Tuning a nanobody against yeast LOT6

The target is the NAD(P)H-dependent FMN reductase LOT6 from Saccharomyces: MKVGIIMGSVRAKRVCPEIAAYVKRTIENSEELIDQKLKIQVVDLQQIALPLYEDDDELIPAQIKSVDEYADSKTRSWSRIVNALDIIVFVTPQYNWGYPAALKNAIDRLYHEWHGKPALVVSYGGHGGSKCNDQLQEVLHGLKMNVIGGVAVKIPVGTIPLPEDIVPQLSVHNEEILQLLASCIETTRNK

The starting binder is this nanobody, numbered sequentially along the chain: EVQLVESGGGLVQPGGSLRLSCAASGFNFSVFFMSWVRQAPGKGLEWVAVIRGNRGKIDYVDSVKGRFTISRDNAKKSLYLQMNSLRAEDTAVYYCARVVLLIRKPLKGRITVRGQGTLVTVSS

Modelled complex:
């Protein structure tokens, strides 16, 4: 069973990799989930580097039924990455009351690939990114994902990388993440 | 199959005590947050108590604080509700529930699994 951790921030200076690493460690170190034999793939949208627009006049994503119908090779590669994931964990900052534009761009390039996949949202920010979390969950519901829930991670504002004394404190969110992920696993196995 | 089976309901006098049990099966009990919810006649579901996996994070609705105690035994995959000083307004069907917490409503959880319920009647 493959869990994708999608990092939604593409800024050069960002906390997102530290939060994604925390989520990955929490899953990997879980005695409660060790028997599930999860494979974790961290997906960095900065490295994927999707262009803002697909210049394809013939089909929109909702009309595409197979990977080969995408005209753009980067979109085909992105479709293959998403299709290979059983569970998706979105890790995203709150930018201007919402989630980053790069994340929306990645979501908008596909349609059927999202359908029926379990998802959870890990937002972060000075107040945990709760507005971003709610908005992204609404979008994922609209994509017919099985949205299980979200976790809002409060961090100090303006410090990158996170202070060393803050990183251990992230563990207060462990149980929330694990119970959501356990529900994602159950949903996947019941298909 | 994921199942929650409640027991221990019954008729009790005001001021009395009752202990509810819930047997869980078919899922990794220790990782999930658990709750008791109740439904009084003609009313909607009311959240009563929640216990997180580590037992250090327990919350109650104000009307039962000091009278009810939620507990769990992860080895036995069991959830409990000790109800003391019972009142007529505690009369309800009590449900064992597995929940996920809502970000904007941290005192409530979204119910992912619910049992069939056990009736508690408090009357003289």
């Amino acid at each position: 069973m493959k869990v994708g951790i999608i990092m939604g921030s593409v800024r050069a200076k960002r906390v997102c990799p530290e939060i994604a690493a925390y989520v990955k460690r929490t899953i990997e170190n879980s005695e409660e989930l060790i028997d599930q034999k999860l494979k974790i793939q961290v997906v960095d949208l900065q490295q994927i580097a999707l262009p803002l627009y697909e210049d394809d006049d013939e089909l929109i994503p909702a009309q595409i039924k197979s990977v080969d119908e995408y005209a753009d090779s980067k979109t085909r590669s992105w479709s293959r990455i998403v299709n290979a994931l059983d569970i998706i964990v979105f890790v995203t900052p709150q930018y201007n009351w919402g989630y980053p534009a790069a994340l929306k761009n990645a979501i908008d390039r596909l349609y059927h690939e999202w359908h029926g996949k379990p998802a959870l949202v890990v937002s972060y920010g000075g107040h945990g990114g709760s507005k971003c979390n709610d908005q992204l969950q609404e979008v994922l519901h609209g994509l017919k994902m099985n949205v299980i829930g979200g976790v809002a991670v409060k961090i100090p504002v303006g410090t990158i990388p996170l202070p060393e004394d803050i990183v251990p404190q992230l563990s207060v969110h462990n149980e929330e993440i694990l119970q959501l992920l356990a529900s994602c696993i159950e949903t996947t196995r019941n298909k | 199959e994921v199942q929650l089976v409640e027991s221990g309901g019954g008729l009790v006098q005001p001021g009395g005590s009752l202990r509810l049990s819930c047997a869980a099966s078919g899922f990794n009990f220790s990782v999930f947050f658990m709750s008791w919810v109740r439904q009084a006649p003609g009313k909607g579901l009311e959240w009563v108590a929640v216990i997180r996996g580590n037992r250090g994070k327990i919350d109650y609705v104000d009307s039962v604080k000091g009278r009810f105690t939620i507990s769990r035994d992860n080895a036995k995959k069991s959830l409990y509700l000790q109800m003391n000083s019972l009142r007529a307004e505690d009369t309800a069907v009590y449900y064992c529930a597995r929940v996920v917490l809502l970000i904007r409503k941290p005192l409530k959880g979204r119910i992912t699994v619910r049992g069939q319920g056990t009736l508690v009647t408090v009357s003289s």

All structures and binding outcomes here are computed predictions, not lab measurements.

The binder's Val99 grazes target Gln179, its Val100 rests on target Leu180, its Arg104 forms a salt bridge with target Asp134, and its Arg110 hydrogen-bonds to the backbone of target Ile148. How would it fare with V99T, V100I, R104K and R110Y? Likely worse than the start, which remains the running best. No reliable bound arrangement emerges. Replacing the arginines may disrupt their polar contacts, but no single mutation can be blamed.

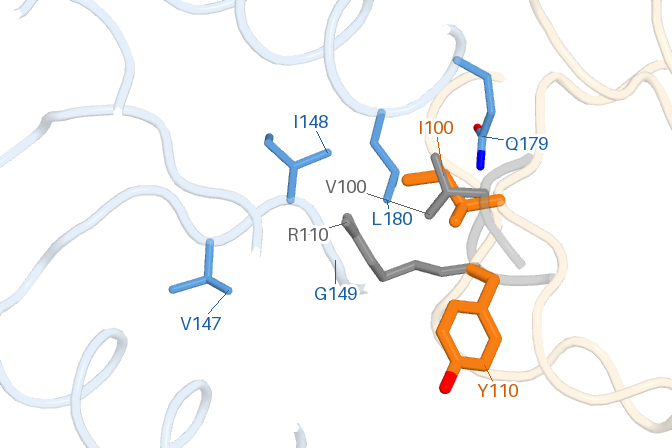
V100I and R110Y overlaid on the earlier pose near target Ile148 and Leu180, with old side chains gray, new ones orange and target residues blue. Each close-up shows one of several predicted models, with close polar atoms joined by dashes; only those that persist from model to model count as bonds in the text.

The binder's Phe33, in the CDR1 loop, lies against target Glu175, Glu176 and Gln179. Is predicted binding lower or higher after F33Q? Lower, and the binder's placement becomes uncertain. Although these target residues are polar, their side chains have carbon stems, which a flat ring probably covers better than a flexible amide does.

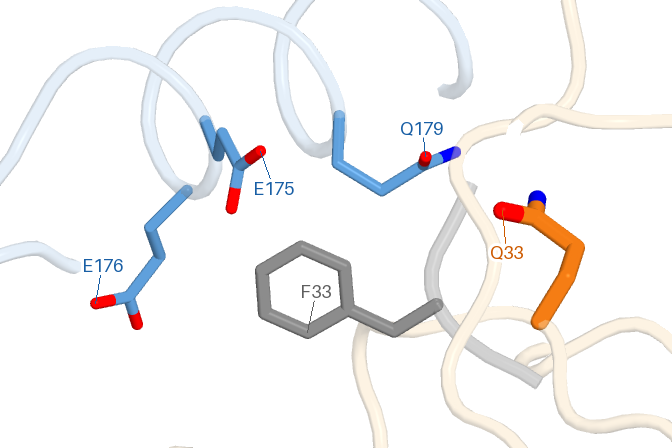
F33Q beside target Glu175, Glu176 and Gln179.

Is F33N, which replaces the same ring on the same target helix, good or bad news? Bad news: predicted binding suffers, so the binder keeps Phe33. Again there is no dependable complex to inspect. Asparagine is shorter than glutamine and just as polar, so it probably leaves the same surface uncovered.

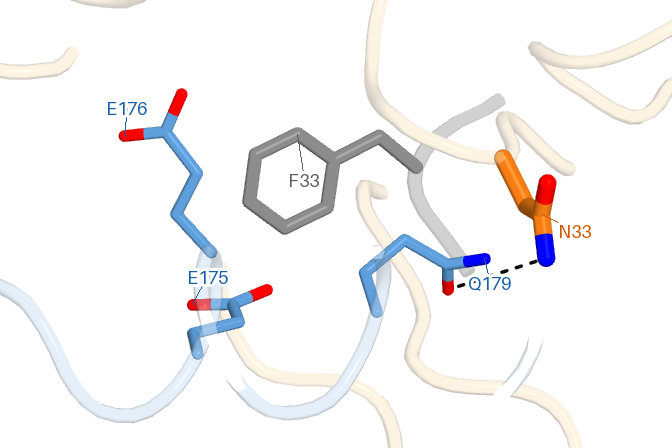
F33N beside target Glu175, Glu176 and Gln179.

In CDR2, the binder's Asn54 touches target Glu175 and hydrogen-bonds to it through its own backbone, while in CDR3 its Val100 meets target Leu180. Would N54R with V100D be worth keeping? No, modelled binding declines, with no clear pose. Arginine might seem a natural partner for glutamate, but putting aspartate against leucine is probably costly. This round cannot separate the two effects.

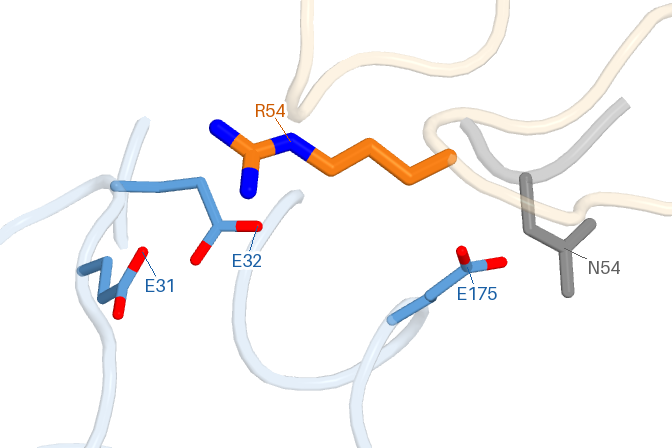
N54R overlaid on the earlier pose near target Glu31, Glu32 and Glu175.

The binder's Val31, in CDR1, sits against target Glu32 and Leu178. If you ordered the V31L variant, should you expect better or worse binding? Better, by the prediction, and it becomes the running best. The new leucine still touches target Glu32. Elsewhere, binder Arg104 gains a hydrogen bond to target Ser130, and binder Asn28 loses its bond to the backbone of target Glu32. The longer side chain may seat the loop differently, though the contacts offer no clear explanation.

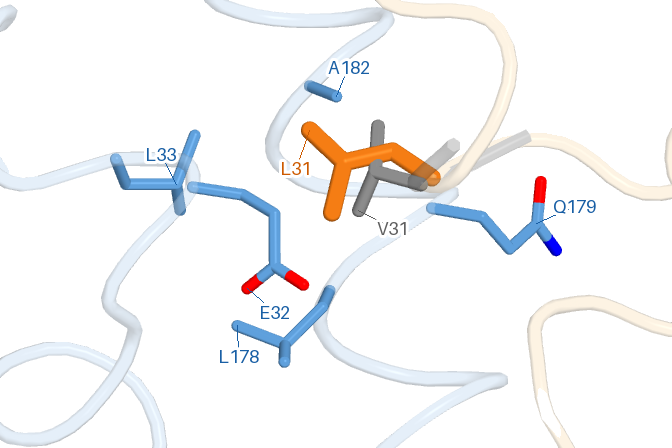
V31L among target Glu32, Leu33 and Leu178.

Is complex formation favored or disfavored by V100F, which changes only the binder's valine on target Leu180? Strongly disfavored in the prediction, so valine stays. The variant cannot be placed with confidence. Both side chains are hydrophobic, which suggests that the trouble is size or shape: the ring probably needs more room than this spot offers.

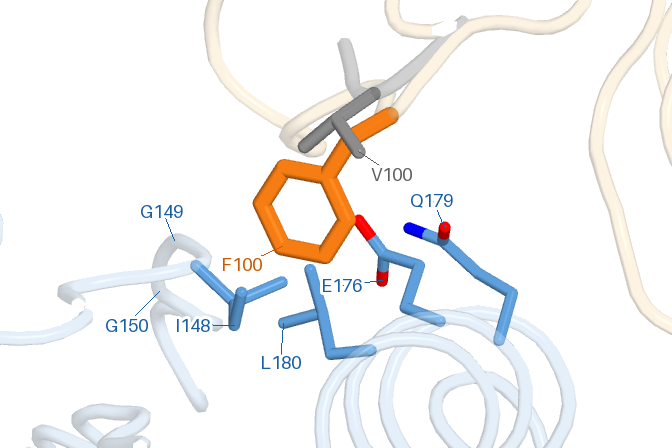
V100F overlaid on the earlier pose near target Glu176, Gln179 and Leu180.

Next door, the binder's Leu101 makes no lasting contact with the target. How would L101P fare relative to the running best? Likely on par, and it is not carried forward from this round. The proline nestles against target Glu176 and Gln179, binder Phe32 reaches target Gln179, and binder Ile103 reaches target Ser130. However, binder Arg104 loses its hydrogen bond to that serine, so the gains and the loss may cancel.

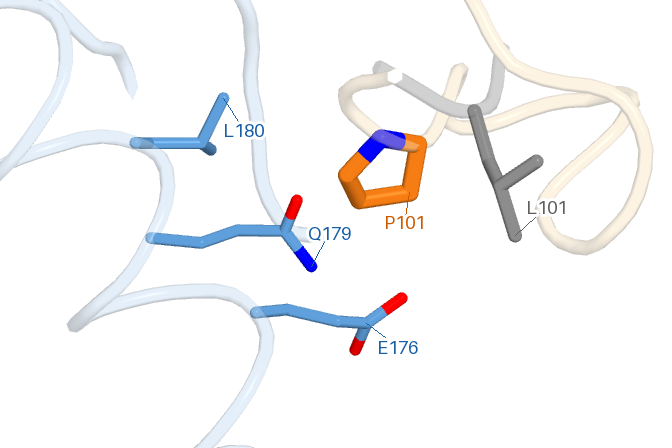
L101P beside target Glu176, Gln179 and Leu180.

Further along CDR3, the binder's Ile103 lies on target Asn133 and Gly150. Its Arg104 hydrogen-bonds to target Ser130 and pairs with target Asp134, close to the like charge of target Lys131. Does predicted binding go up or down after I103V and R104T? Down, and both are dropped. The valine touches target Ser130, Asn133, Gly150 and Val151, while the threonine touches target Ser130 and hydrogen-bonds to target Asp134. Losing the salt bridge may outweigh any relief from repulsion, though the smaller valine could also contribute.

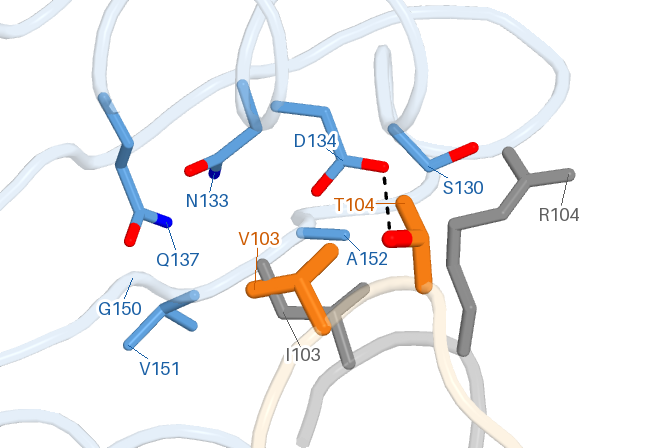
I103V and R104T near target Ser130, Asn133, Asp134 and Gly150.

The binder's Asn28 now only brushes target Glu32, and its Ile58, Leu101 and Lys108 have no consistent target partners. Are N28T, I58T, L101P and K108R together good or bad news? Good news: predicted binding rises, and all four join the running best.

Binder Thr28 settles against target Glu32, and binder Pro101 against target Glu176 and Gln179, while the other two new residues still make no regular contact. The binder's Leu31 also reaches target Leu33, its Phe32 meets target Gln179, and its Arg52 forms a salt bridge with target Glu175. Since the proline alone is about neutral, the gain probably needs at least one of its companions.

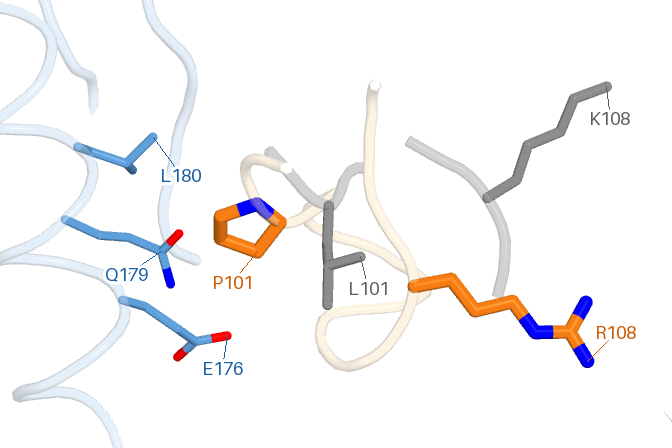
L101P and K108R, shown with target Glu176, Gln179 and Leu180.

The binder's Ser30, in CDR1, skims target Glu32, and its Leu102, in CDR3, has no stable contact. Would S30N with L102G be worth adopting? Yes, predicted binding improves greatly, making this the running best. Binder Asn30 hydrogen-bonds to target Glu32. The new glycine has no target partner, but the backbone of binder Gly53 now bonds to target Glu175, binder Arg104 leans on target Ser130, and binder Pro106 meets target Glu176. Binder Ile103 lets go of target Val151. Asparagine's longer reach and glycine's freedom to bend the loop may both help, but neither is tested alone.

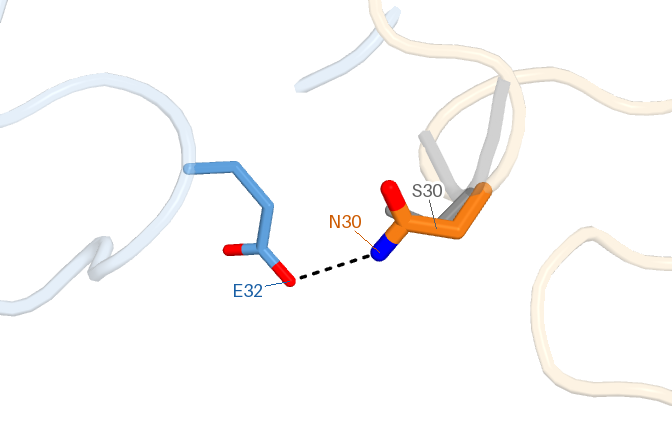
S30N beside target Glu32.

At the base of CDR3, the binder's Arg98 forms a salt bridge with target Glu186, and its Val100 still rests on target Leu180. Would a variant ordered with R98H and V100Y bind better or worse? Far worse, according to the prediction. The histidine has no lasting contact, and although the tyrosine touches target Leu180, the binder shifts. Its Thr28, Asn30 and Leu31 all leave target Glu32, with the threonine moving to target Glu186 and the leucine to target Gln36. A lost charge pair and a bulky ring could each drive this movement.

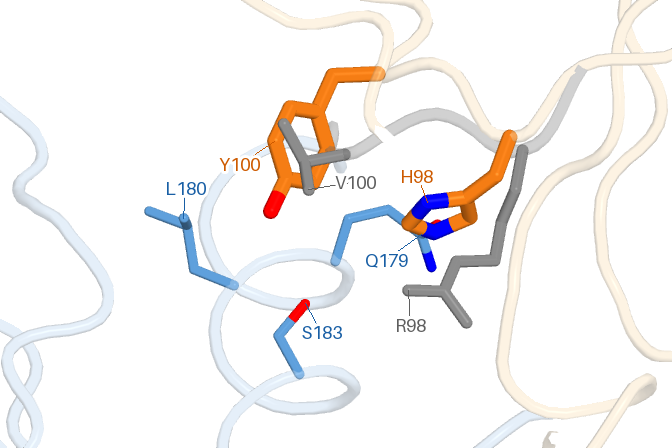
R98H and V100Y near target Gln179, Leu180 and Ser183, with the old binder overlaid on the new pose.

In the running best, binder Phe33 covers target Glu175, Glu176 and Gln179, and binder Arg52 pairs with both glutamates. Binder Val100 sits on target Leu180, and binder Ile103 on target Ser130, Asn133 and Gly150. Do F33S, R52K, V100I and I103N favor or disfavor the complex? They are predicted to disfavor it heavily, and no trustworthy pose remains. Trading two hydrophobic side chains for polar ones probably strips away packing. That fits the earlier results at binder position 33, though each mutation's share is unknown.

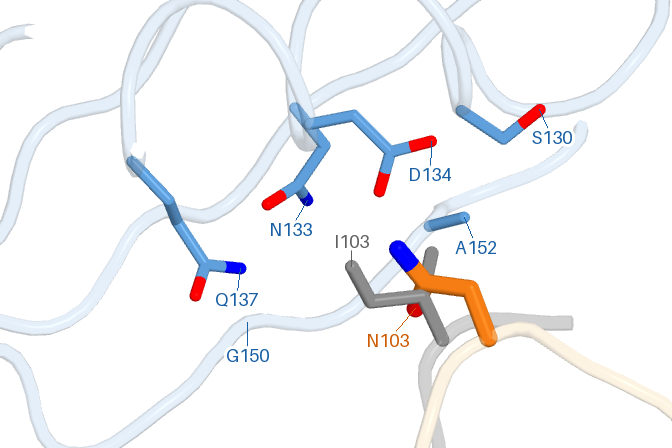
I103N overlaid on the earlier pose near target Ser130, Asn133 and Gly150.

While the binder's Arg52 bridges to target Glu175 and Glu176, its Pro106 lies against the latter. How would R52Y with P106S compare with the running best? Likely far worse. The tyrosine hardly reaches target Glu175, and the serine makes no sustained contact. Binder Gly53 loses its bond to target Glu175, and binder Pro101 slips off target Glu176 and Leu180, although binder Ile103 regains target Val151. Together, the mutations appear to loosen both CDR2 and CDR3 from this helix.

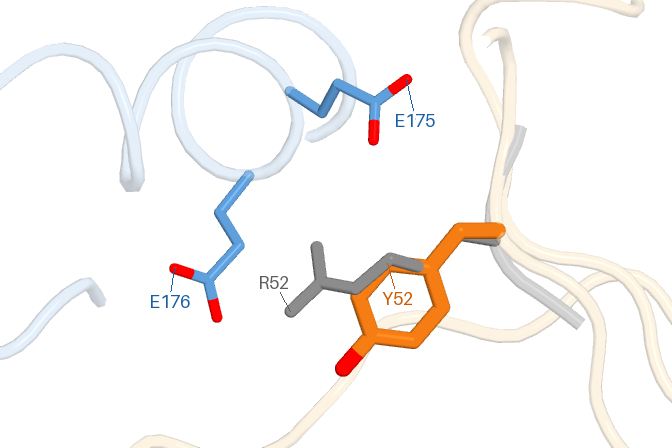
R52Y beside target Glu175 and Glu176.

Is computed binding lower or higher after R52N alone, which replaces the same salt-bridging arginine? Neither: it is essentially the same, and the running best keeps arginine. The asparagine touches and hydrogen-bonds to target Glu175, while binder Phe33 loses contact with target Glu176. A neutral hydrogen-bonding side chain can apparently stand in for the positive charge here.

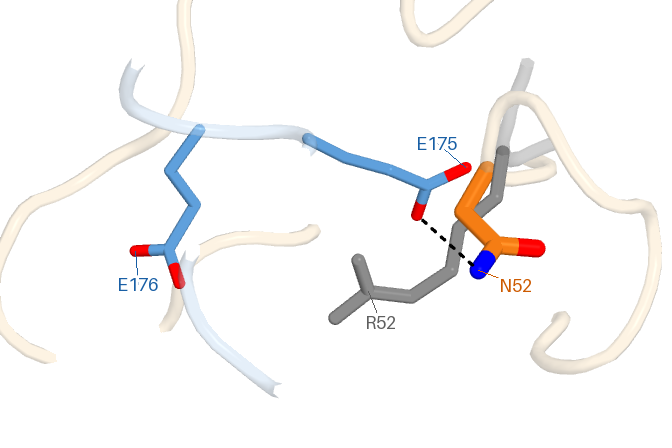
R52N beside target Glu175 and Glu176.

The binder's Phe33 covers those same glutamates and target Gln179, to which its backbone also hydrogen-bonds. Its Pro101 touches target Glu176, Gln179 and Leu180. Is F33D with P101L good or bad news? Very bad news: predicted binding falls sharply, and the pose is unresolved. The aspartate is the likelier cause, since it removes the ring and brings negative charge to an acidic patch, whereas leucine and proline at binder position 101 perform similarly in an earlier design.

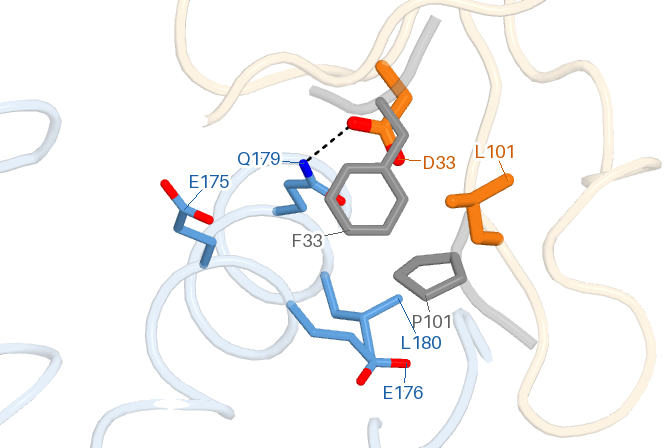
F33D and P101L near target Glu175, Glu176, Gln179 and Leu180.

In CDR1, the binder's Asn30 hydrogen-bonds to target Glu32, and its Phe32 lies against target Gln179 and Ala182. Would N30D with F32Y be worth keeping? No, predicted binding declines. The tyrosine preserves the ring's packing and adds hydrogen bonds to the side chain and backbone of target Ser183. But the aspartate has no steady partner, and binder Thr28 also loses target Glu32. Repulsion between the aspartate and that glutamate plausibly outweighs the new bonds, though the two mutations are not tested separately.

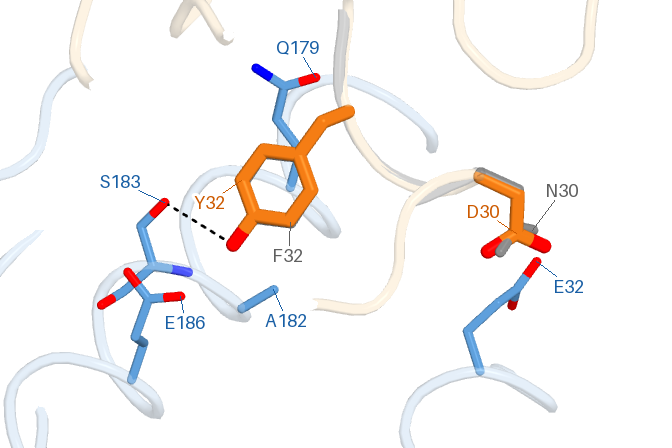
N30D and F32Y near target Glu32, Gln179, Ala182 and Ser183.

The best design overall carries N28T, S30N, V31L, I58T, L101P, L102G and K108R. It has a confidently modelled interface and is predicted to bind far better than the start.

Its sequence is: EVQLVESGGGLVQPGGSLRLSCAASGFTFNLFFMSWVRQAPGKGLEWVAVIRGNRGKTDYVDSVKGRFTISRDNAKKSLYLQMNSLRAEDTAVYYCARVVPGIRKPLRGRITVRGQGTLVTVSS

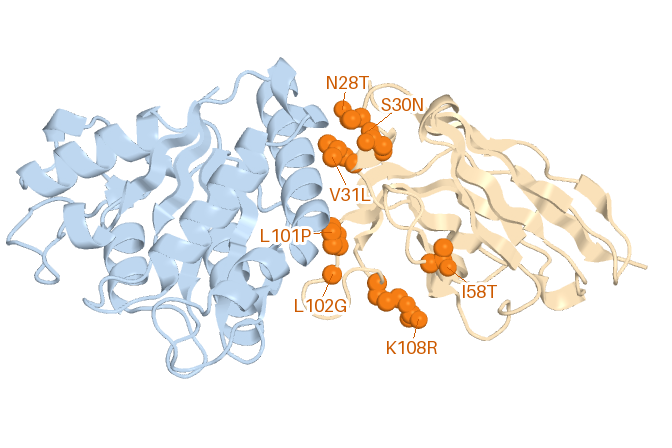
The whole complex, with the target pale blue, the binder pale orange and side chains that differ from the start as orange spheres.

Against LOT6, the predictions favor a binder that fits closely along the target helix running through Glu175 to Glu186. On the binder, that means phenylalanine at 33, an aromatic ring at 32 and a compact valine at 100. Proline at 101 fits too, without a clear benefit alone. Polar contacts flank this packing: arginine or asparagine at binder position 52 engages target Glu175, and binder Arg98 pairs with target Glu186.

Around target Glu32, the predictions favor the binder's Leu31 over valine, along with Thr28 and a neutral hydrogen-bond donor, Asn30. Elsewhere, the best design keeps hydrophobic binder Ile103 against target Asn133 and Gly150, binder Arg104 on target Asp134, and binder Arg110 on the backbone of target Ile148. Support for binder positions 28, 30, 32, 98, 103, 104 and 110, and for glycine at 102, comes only from combined mutations and is less certain.

The changes to avoid in the binder, on these predictions, are polar replacements for the ring at 33, bulky aromatics at 100 and, probably, acidic side chains at 30 or 33, where they would face the target's glutamates.